The target is the glutaredoxin-like protein NrdH from Bacilli.

Target sequence: MEVIVYSKSGCPECVFTKKFLEEENILYKEKRVDQNKAYLDEVIELGFSSLPVVKIGDQIFSGYQPDKLQTLV

Starting minibinder sequence: SRRRRVRRIFDRIFLRALRKYFDVKFLDGILAIRRGGKTLVISVDELFNKFVEMFVDEIRENEDKLDDPEYQEVLGNMLAGFVNYLLNQ

This is the structural model for those sequences.
């Protein structure tokens, strides 16, 4: 199951999300919206206006949500 | 060293940054930080150490911006987000 984290610099919840996944040994792709405008456009098209945005297969949510991340453990 | 630069910036900004969001009492190097019926008691030294450990990659990536006042505001907001994280652990 593919895990994608949209993130940027200066985003504490992005850091908390990545640390959760790393500590649980869950592989993820990071898409830095501040380094590639195409990734920013993806987030906007998905209907989100805040970071992080986490995509787990077909499930998508925003923010640091450890309850939802726990489903991968 | 980068750590010493970050500590000097931290010492200048942490009280103002935290008091935007929390009730903060500070005496003899100890912080009592309160919001929403929750209290964190932590030394300034320990808070700094935990902050740097959590955000080591962020700080490394933005080392060239550390003296920029706009970025120091970002660091302050990240510290506030981190304290909120610690309060909810």
């Amino acid at each position: 199951m593919e895990v994608i984290v949209y993130s940027k610099s200066g985003c504490p919840e992005c850091v908390f999300t990545k640390k959760f996944l790393e500590e649980e040994n869950i592989l993820y792709k990071e898409k830095r919206v501040d380094q590639n405008k195409a990734y920013l456009d993806e987030v906007i098209e998905l209907g989100f206006s805040s970071l992080p945005v986490v995509k787990i297969g077909d499930q998508i949510f925003s923010g640091y949500q450890p309850d939802k991340l726990q489903t991968l453990v | 060293s980068r750590r010493r630069r970050v500590r000097r910036i931290f010492d200048r900004i942490f009280l103002r940054a935290l008091r935007k969001y929390f009730d903060v009492k500070f005496l003899d190097g100890i912080l009592a930080i309160r919001r929403g019926g929750k209290t964190l008691v932590i030394s300034v030294d320990e808070l700094f150490n935990k902050f740097v450990e959590m955000f080591v990659d962020e700080i490394r990536e933005n080392e060239d911006k550390l003296d920029d006042p706009e970025y120091q505001e970002v660091l302050g907001n990240m510290l506030a987000g981190f304290v909120n994280y610690l309060l909810n652990q």

All structures here are computed rather than measured, as is every verdict on whether an edit strengthens, weakens or maintains binding.

The first variant changes valine 74 to asparagine and tyrosine 85 to valine, both in helix 3 of the binder, and is a far poorer predicted binder. In the starting design, Tyr85 lies against the target's Phe16 and Tyr64, while Val74 only grazes its Gly10. The variant cannot be placed reliably on the target. Lost aromatic packing is a plausible cause, though the polar asparagine may also contribute.

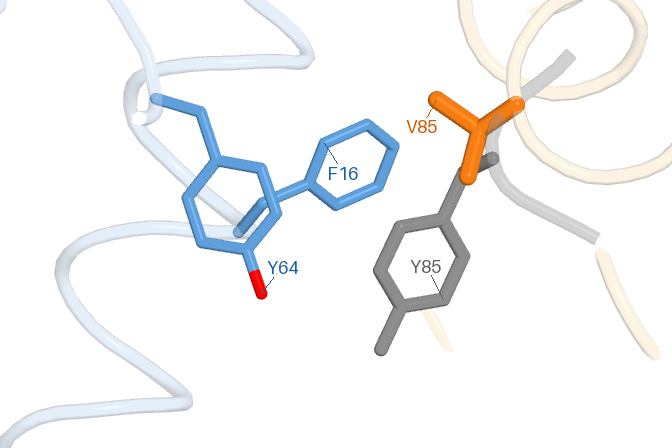
Tyrosine 85 to valine beside the target's Phe16 and Tyr64, with the old side chain in gray, the new one in orange and target residues in blue. In every panel, a dashed line is a polar contact in that particular model; the text follows the consensus of the predictions, so the two can differ.

Changing glycine 81 to serine, also in helix 3, is predicted to boost binding. The glycine hardly reaches the target's Pro12 and Phe16, whereas the serine rests against Pro12. A small side chain probably fills a gap here, and replacing a flexible glycine may also steady the helix. This variant becomes the parent sequence, on which further edits are made and against which they are compared.

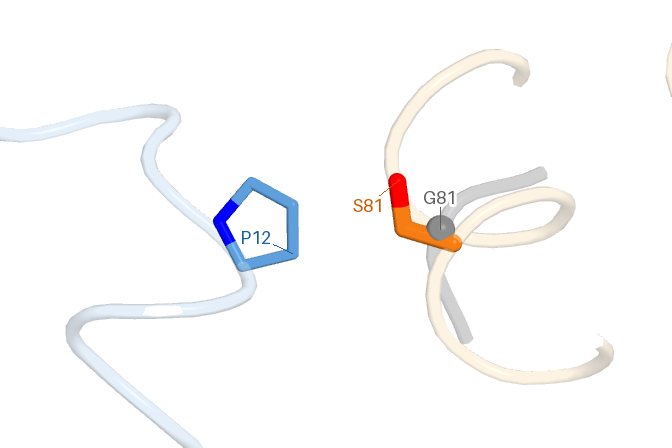
Glycine 81 to serine, with the target's Pro12.

Arginine 35 to valine, in strand 2, is predicted to be neutral. Neither side chain makes a lasting contact with the target, so the positive charge seems to matter little to the interface. The parent sequence keeps its arginine.

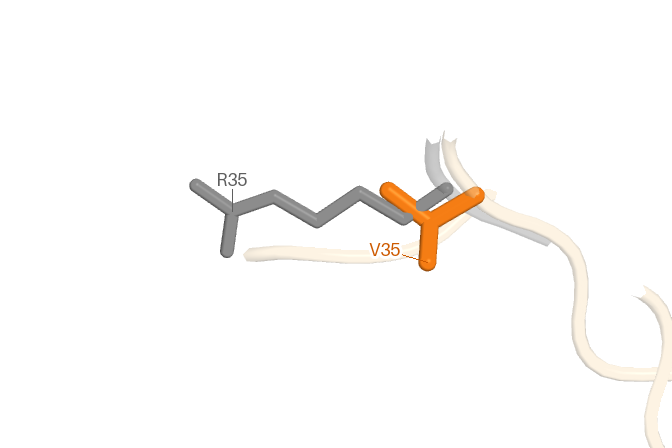
Arginine 35 to valine, with no target residue near enough to draw.

Glutamate 61 to tyrosine, in helix 2, is predicted to destabilize the complex severely. The glutamate forms a salt bridge with the target's Arg32. Tyrosine instead hydrogen bonds to the target's Gln35, and the binder's Glu58 loses its hydrogen bond to the target's Ser9. A neutral hydrogen bond apparently cannot make up for the missing charge pair and the disturbance next door.

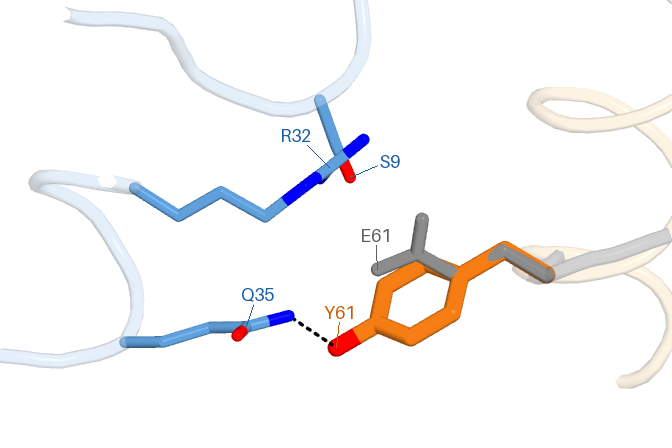
Glutamate 61 to tyrosine, with the target's Ser9, Arg32 and Gln35.

Methionine 54 to alanine, in the same helix, is computed to be highly unfavorable. The long, flexible methionine spreads across the target's Val15, Phe16 and Lys19, and with alanine no dependable binding mode emerges. A methyl group presumably cannot cover that surface. Since the edit is made alone, it points to Met54 as an anchor.

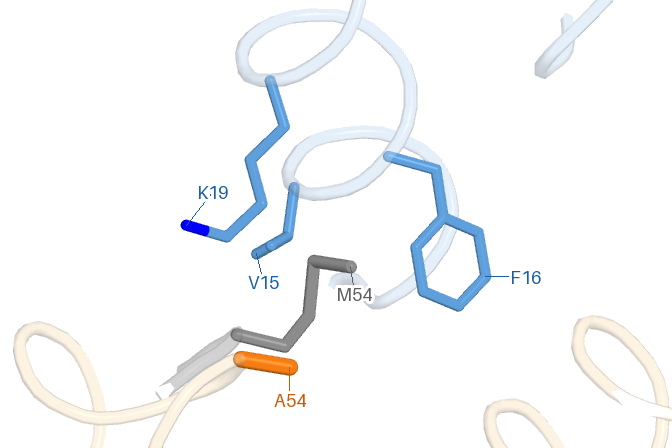
Methionine 54 to alanine, with the target's Val15, Phe16 and Lys19.

Serine 43 to threonine in strand 3, together with alanine 80 to proline in helix 3, is predicted to be beneficial. Neither position engages the target steadily before or after, so the contacts do not explain the gain. Proline usually strains a helix, and its effect here cannot be separated from that of the threonine. Both edits enter the parent sequence.

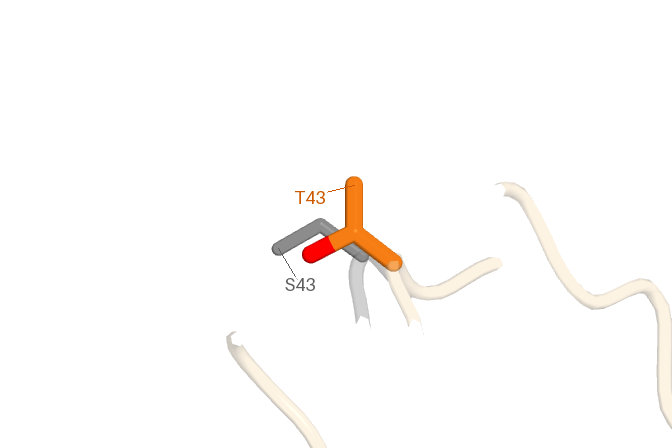
Serine 43 to threonine, with no target residue within drawing range.

The next variant combines methionine 54 to glutamate, glutamate 58 to proline, phenylalanine 82 to valine and tyrosine 85 to tryptophan, and is a much poorer predicted binder. In the parent sequence, Met54, Phe82 and Tyr85 gather from helices 2 and 3 around the target's Phe16, while Glu58 hydrogen bonds to its Ser9 and the backbone of its Gly10. No convincing complex is found. A charge in the hydrophobic cluster, a proline in helix 2 or the altered aromatic packing could each be responsible.

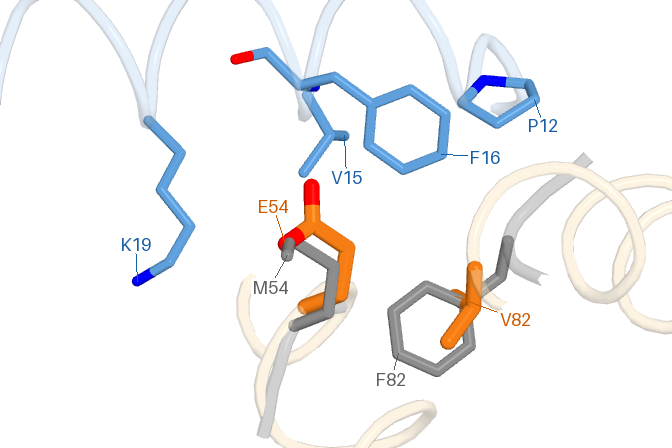
Methionine 54 to glutamate and phenylalanine 82 to valine, overlaid on the parent sequence's pose, with the target's Pro12, Val15, Phe16 and Lys19.

Pairing phenylalanine 82 to glutamate with tyrosine 85 to phenylalanine is predicted to diminish binding sharply. Both original rings touch the target's Phe16, with Tyr85 also meeting its Tyr64, and the variant has no well-defined bound position. Position 85 loses only a hydroxyl, so a carboxylate facing a nonpolar ring is the likelier culprit, though the pair does not prove it.

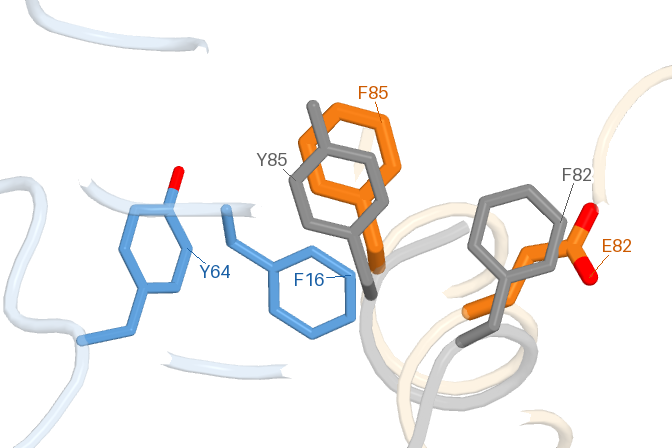
Tyrosine 85 to phenylalanine and phenylalanine 82 to glutamate, overlaid on the parent sequence's pose, with the target's Phe16 and Tyr64.

Isoleucine 13 to phenylalanine in helix 1, with phenylalanine 82 to leucine, is computed to be strongly unfavorable. Binder position 13 has no persistent target contact either way. Leu82 only brushes the target's Phe16, where the phenylalanine sits firmly, although the binder's Glu61 gains a hydrogen bond to the target's Gln35. Position 82 may need the reach and flat face of a ring, but the bulkier residue 13 could also upset the binder's fold.

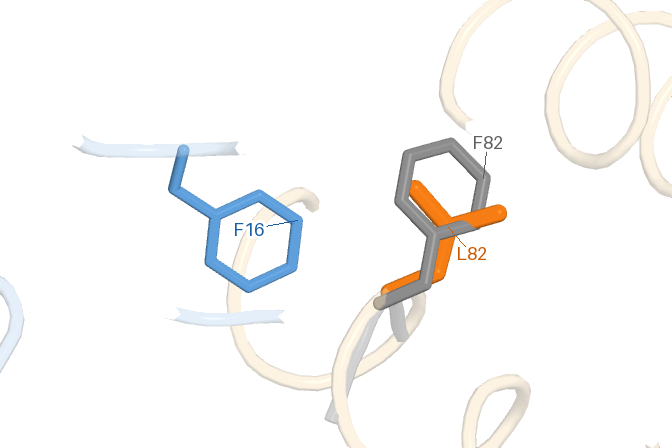
Phenylalanine 82 to leucine, with the target's Phe16.

Leucine 27 to isoleucine, in strand 1, leaves predicted binding essentially unchanged. This exchanges similar hydrophobic side chains, neither in regular contact with the target, and the edit is not carried forward.

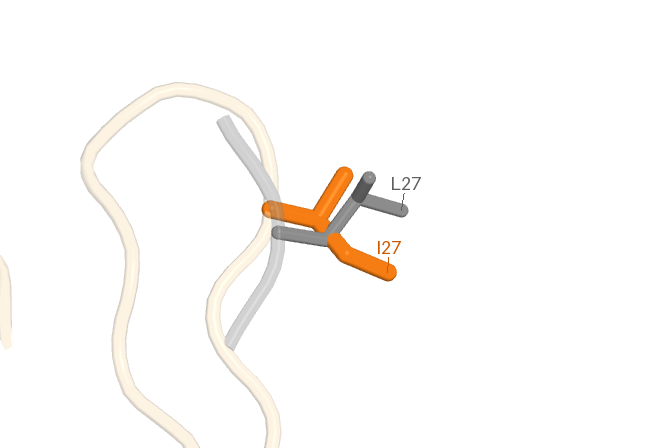
Leucine 27 to isoleucine, with no target residue close enough to show.

A variant with isoleucine 13 to methionine, valine 41 to threonine, valine 44 to alanine and glutamate 53 to aspartate is predicted to stabilize the complex. Position 13 is in helix 1, position 41 in strand 3, and the others in helix 2. None holds a steady contact with the target in either form, so the interface offers no explanation and no single edit can take the credit. All four join the parent sequence.

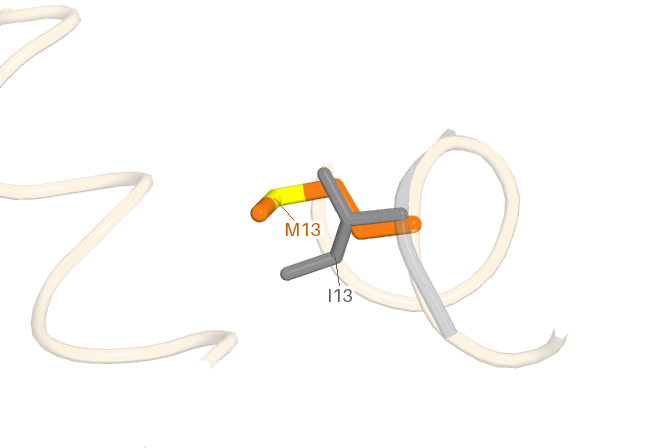
Isoleucine 13 to methionine, with no target residue near enough to appear.

Methionine 54 to arginine with glutamate 58 to histidine is predicted to be highly deleterious. The methionine covers the target's Val15, Phe16 and Lys19, and the glutamate bonds to its Ser9 and Gly10 backbone. The variant finds no reliable placement. Arginine would bring positive charge toward that lysine, and histidine probably cannot reproduce the hydrogen bonding of a carboxylate.

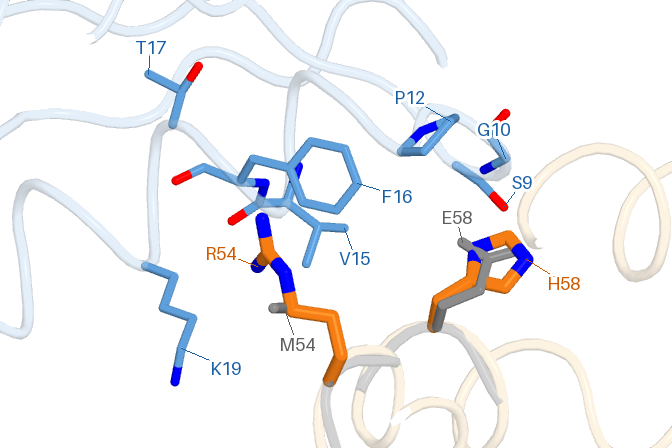
Methionine 54 to arginine and glutamate 58 to histidine, overlaid on the parent sequence's pose, with target residues including Ser9, Gly10, Val15, Phe16 and Lys19.

Combining methionine 54 to arginine with phenylalanine 55 to leucine gives a far poorer predicted binder. Phe55 normally sits against the target's Pro12, Val15 and Phe16, continuing the nonpolar surface of Met54 along helix 2. With one neighbor charged and the other smaller, the binding mode becomes uncertain, perhaps because that surface is broken up.

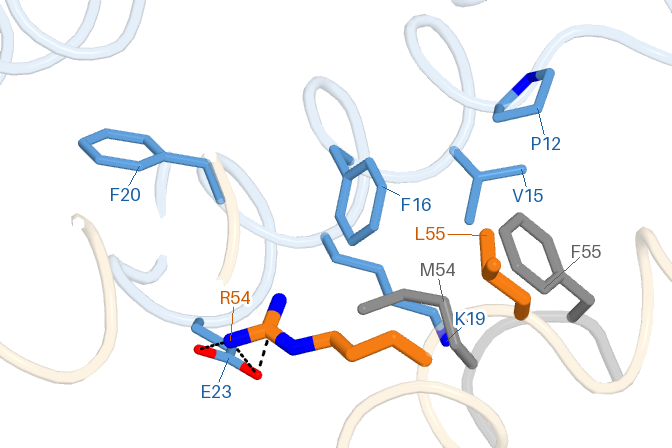
Methionine 54 to arginine and phenylalanine 55 to leucine, with the target's Pro12, Val15, Phe16, Lys19, Phe20 and Glu23.

Valine 74 to proline is predicted to diminish binding. The valine's glancing contact with the target's Gly10 disappears. Proline also lacks the amide hydrogen used in helical hydrogen bonds, so a local distortion of helix 3 may matter as much as that light contact. The parent sequence retains Val74.

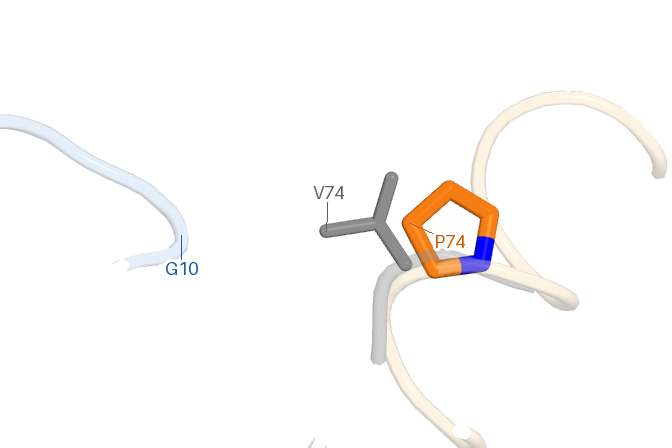
Valine 74 to proline, with the target's Gly10.

Together, methionine 54 to leucine, phenylalanine 55 to tryptophan, asparagine 62 to histidine and phenylalanine 82 to isoleucine are predicted to destabilize the complex greatly. Asn62, in helix 2, hydrogen bonds to the target's Ser9, and the other original residues all meet its Phe16. No trustworthy arrangement is obtained for the variant. The packing residues stay hydrophobic, which suggests that shape matters too, although replacing the asparagine clouds that reading.

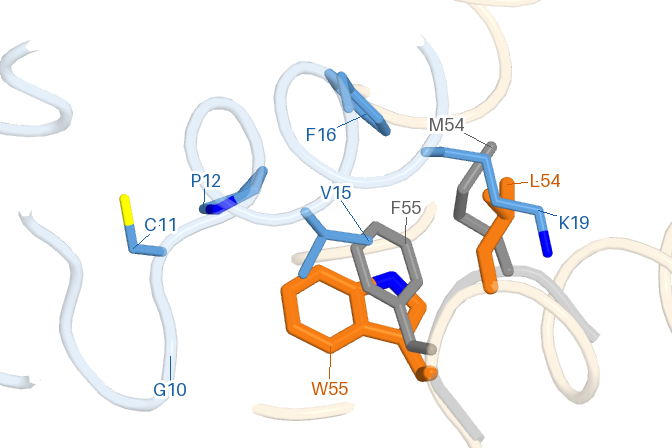
Phenylalanine 55 to tryptophan and methionine 54 to leucine, with the target's Gly10, Cys11, Pro12, Val15, Phe16 and Lys19.

Methionine 54 to serine with phenylalanine 55 to isoleucine is computed to be very unfavorable. The original pair spans the target's Pro12, Val15, Phe16 and Lys19, and the new pair yields no settled complex. A short polar side chain and a branched aliphatic one probably leave too much of this target helix uncovered.

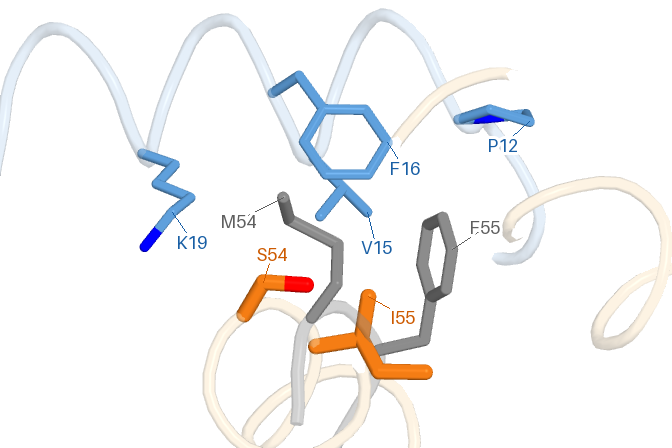
Methionine 54 to serine and phenylalanine 55 to isoleucine, with the target's Pro12, Val15, Phe16 and Lys19.

Methionine 54 to glutamine with tyrosine 85 to isoleucine is predicted to be strongly deleterious. Ile85 still touches the target's Phe16 and Tyr64, but Gln54 keeps only Phe16, giving up Val15 and Lys19. The binder's Glu58 and Asn62 lose their hydrogen bonds to the target's Ser9, and its Asp57 approaches the like-charged Glu22 of the target. In return, the backbone of the binder's Asp53 bonds to the target's Lys19, and Glu61 of the binder is no longer near the target's Asp34. The binder seems to shift, losing more than it gains.

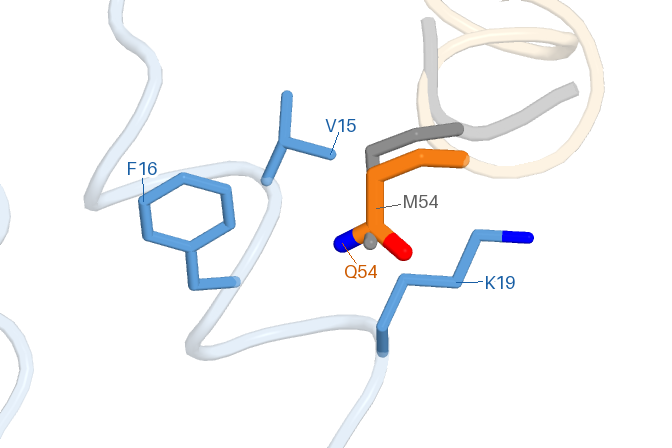
Methionine 54 to glutamine, with the target's Val15, Phe16 and Lys19.

A variant carrying phenylalanine 55 to tryptophan, glutamate 58 to asparagine, glutamate 61 to tryptophan and serine 81 to isoleucine is a much poorer predicted binder. It enlarges side chains that fit against the target's Pro12 and Phe16, and removes the carboxylates that engage its Ser9, Gly10 and Arg32. Its position on the target is unresolved, and both crowding and lost polar contacts are plausible reasons.

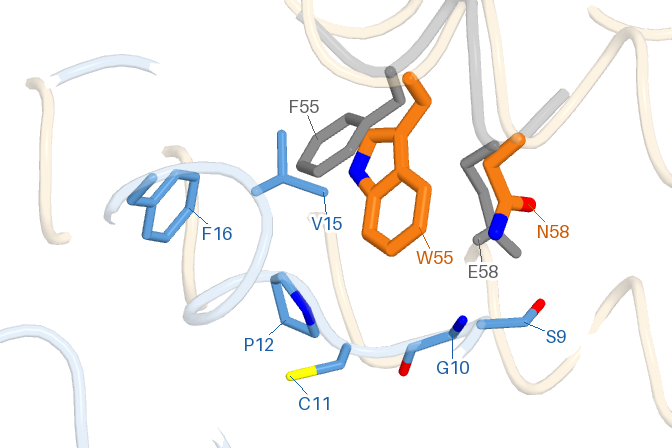
Phenylalanine 55 to tryptophan and glutamate 58 to asparagine, overlaid on the parent sequence's pose, with the target's Ser9, Gly10, Cys11, Pro12, Val15 and Phe16.

The best design is therefore the parent sequence that has acquired Met13, Thr41, Thr43, Ala44, Asp53, Pro80 and Ser81. It is a far better predicted binder than the starting design, and its interface is modelled with confidence.

Final sequence: SRRRRVRRIFDRMFLRALRKYFDVKFLDGILAIRRGGKTLTITADELFNKFVDMFVDEIRENEDKLDDPEYQEVLGNMLPSFVNYLLNQ

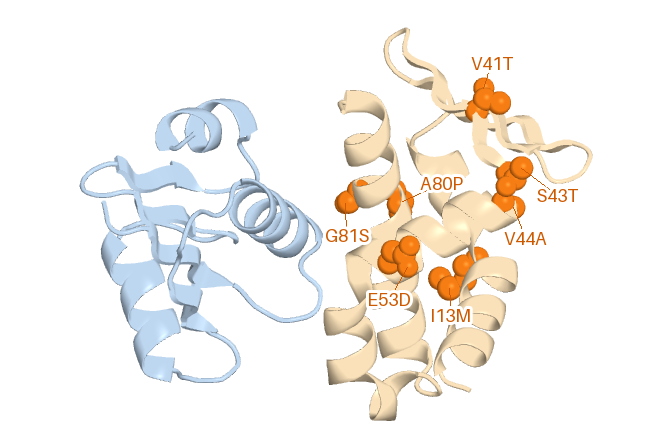
The whole final complex, with the target in pale blue, the binder in pale orange and the side chains that differ from the start as orange spheres.

Against this target, the predictions favor a closely fitted hydrophobic surface centered on its Phe16. From binder helix 2, a long, nonpolar Met54 reaches the target's Val15, Phe16 and Lys19, and an aromatic Phe55 covers its Pro12, Val15 and Phe16. From helix 3, Met78 lies on the target's Gly10 and Pro12, Phe82 on its Phe16, and Tyr85 on its Phe16 and Tyr64. A small serine at binder position 81, against the target's Pro12 and Phe16, is preferred to glycine.

Beside this patch, the predictions favor polar partners: Glu58 for the target's Ser9 and Gly10 backbone, Asn62 for its Ser9, and a negatively charged Glu61 for its Arg32, even with its Asp34 nearby. Single edits support Met54, Glu61 and Ser81 directly, while the other preferences rest on contacts or combined edits. The changes to avoid are shortening Met54, trading the charge of Glu61 for an aromatic ring and placing proline at position 74, and probably also adding charge to the hydrophobic patch or reshaping its rings. Apart from Ser81, the predicted gains come from groups of edits outside the contact surface that leave these residues in place.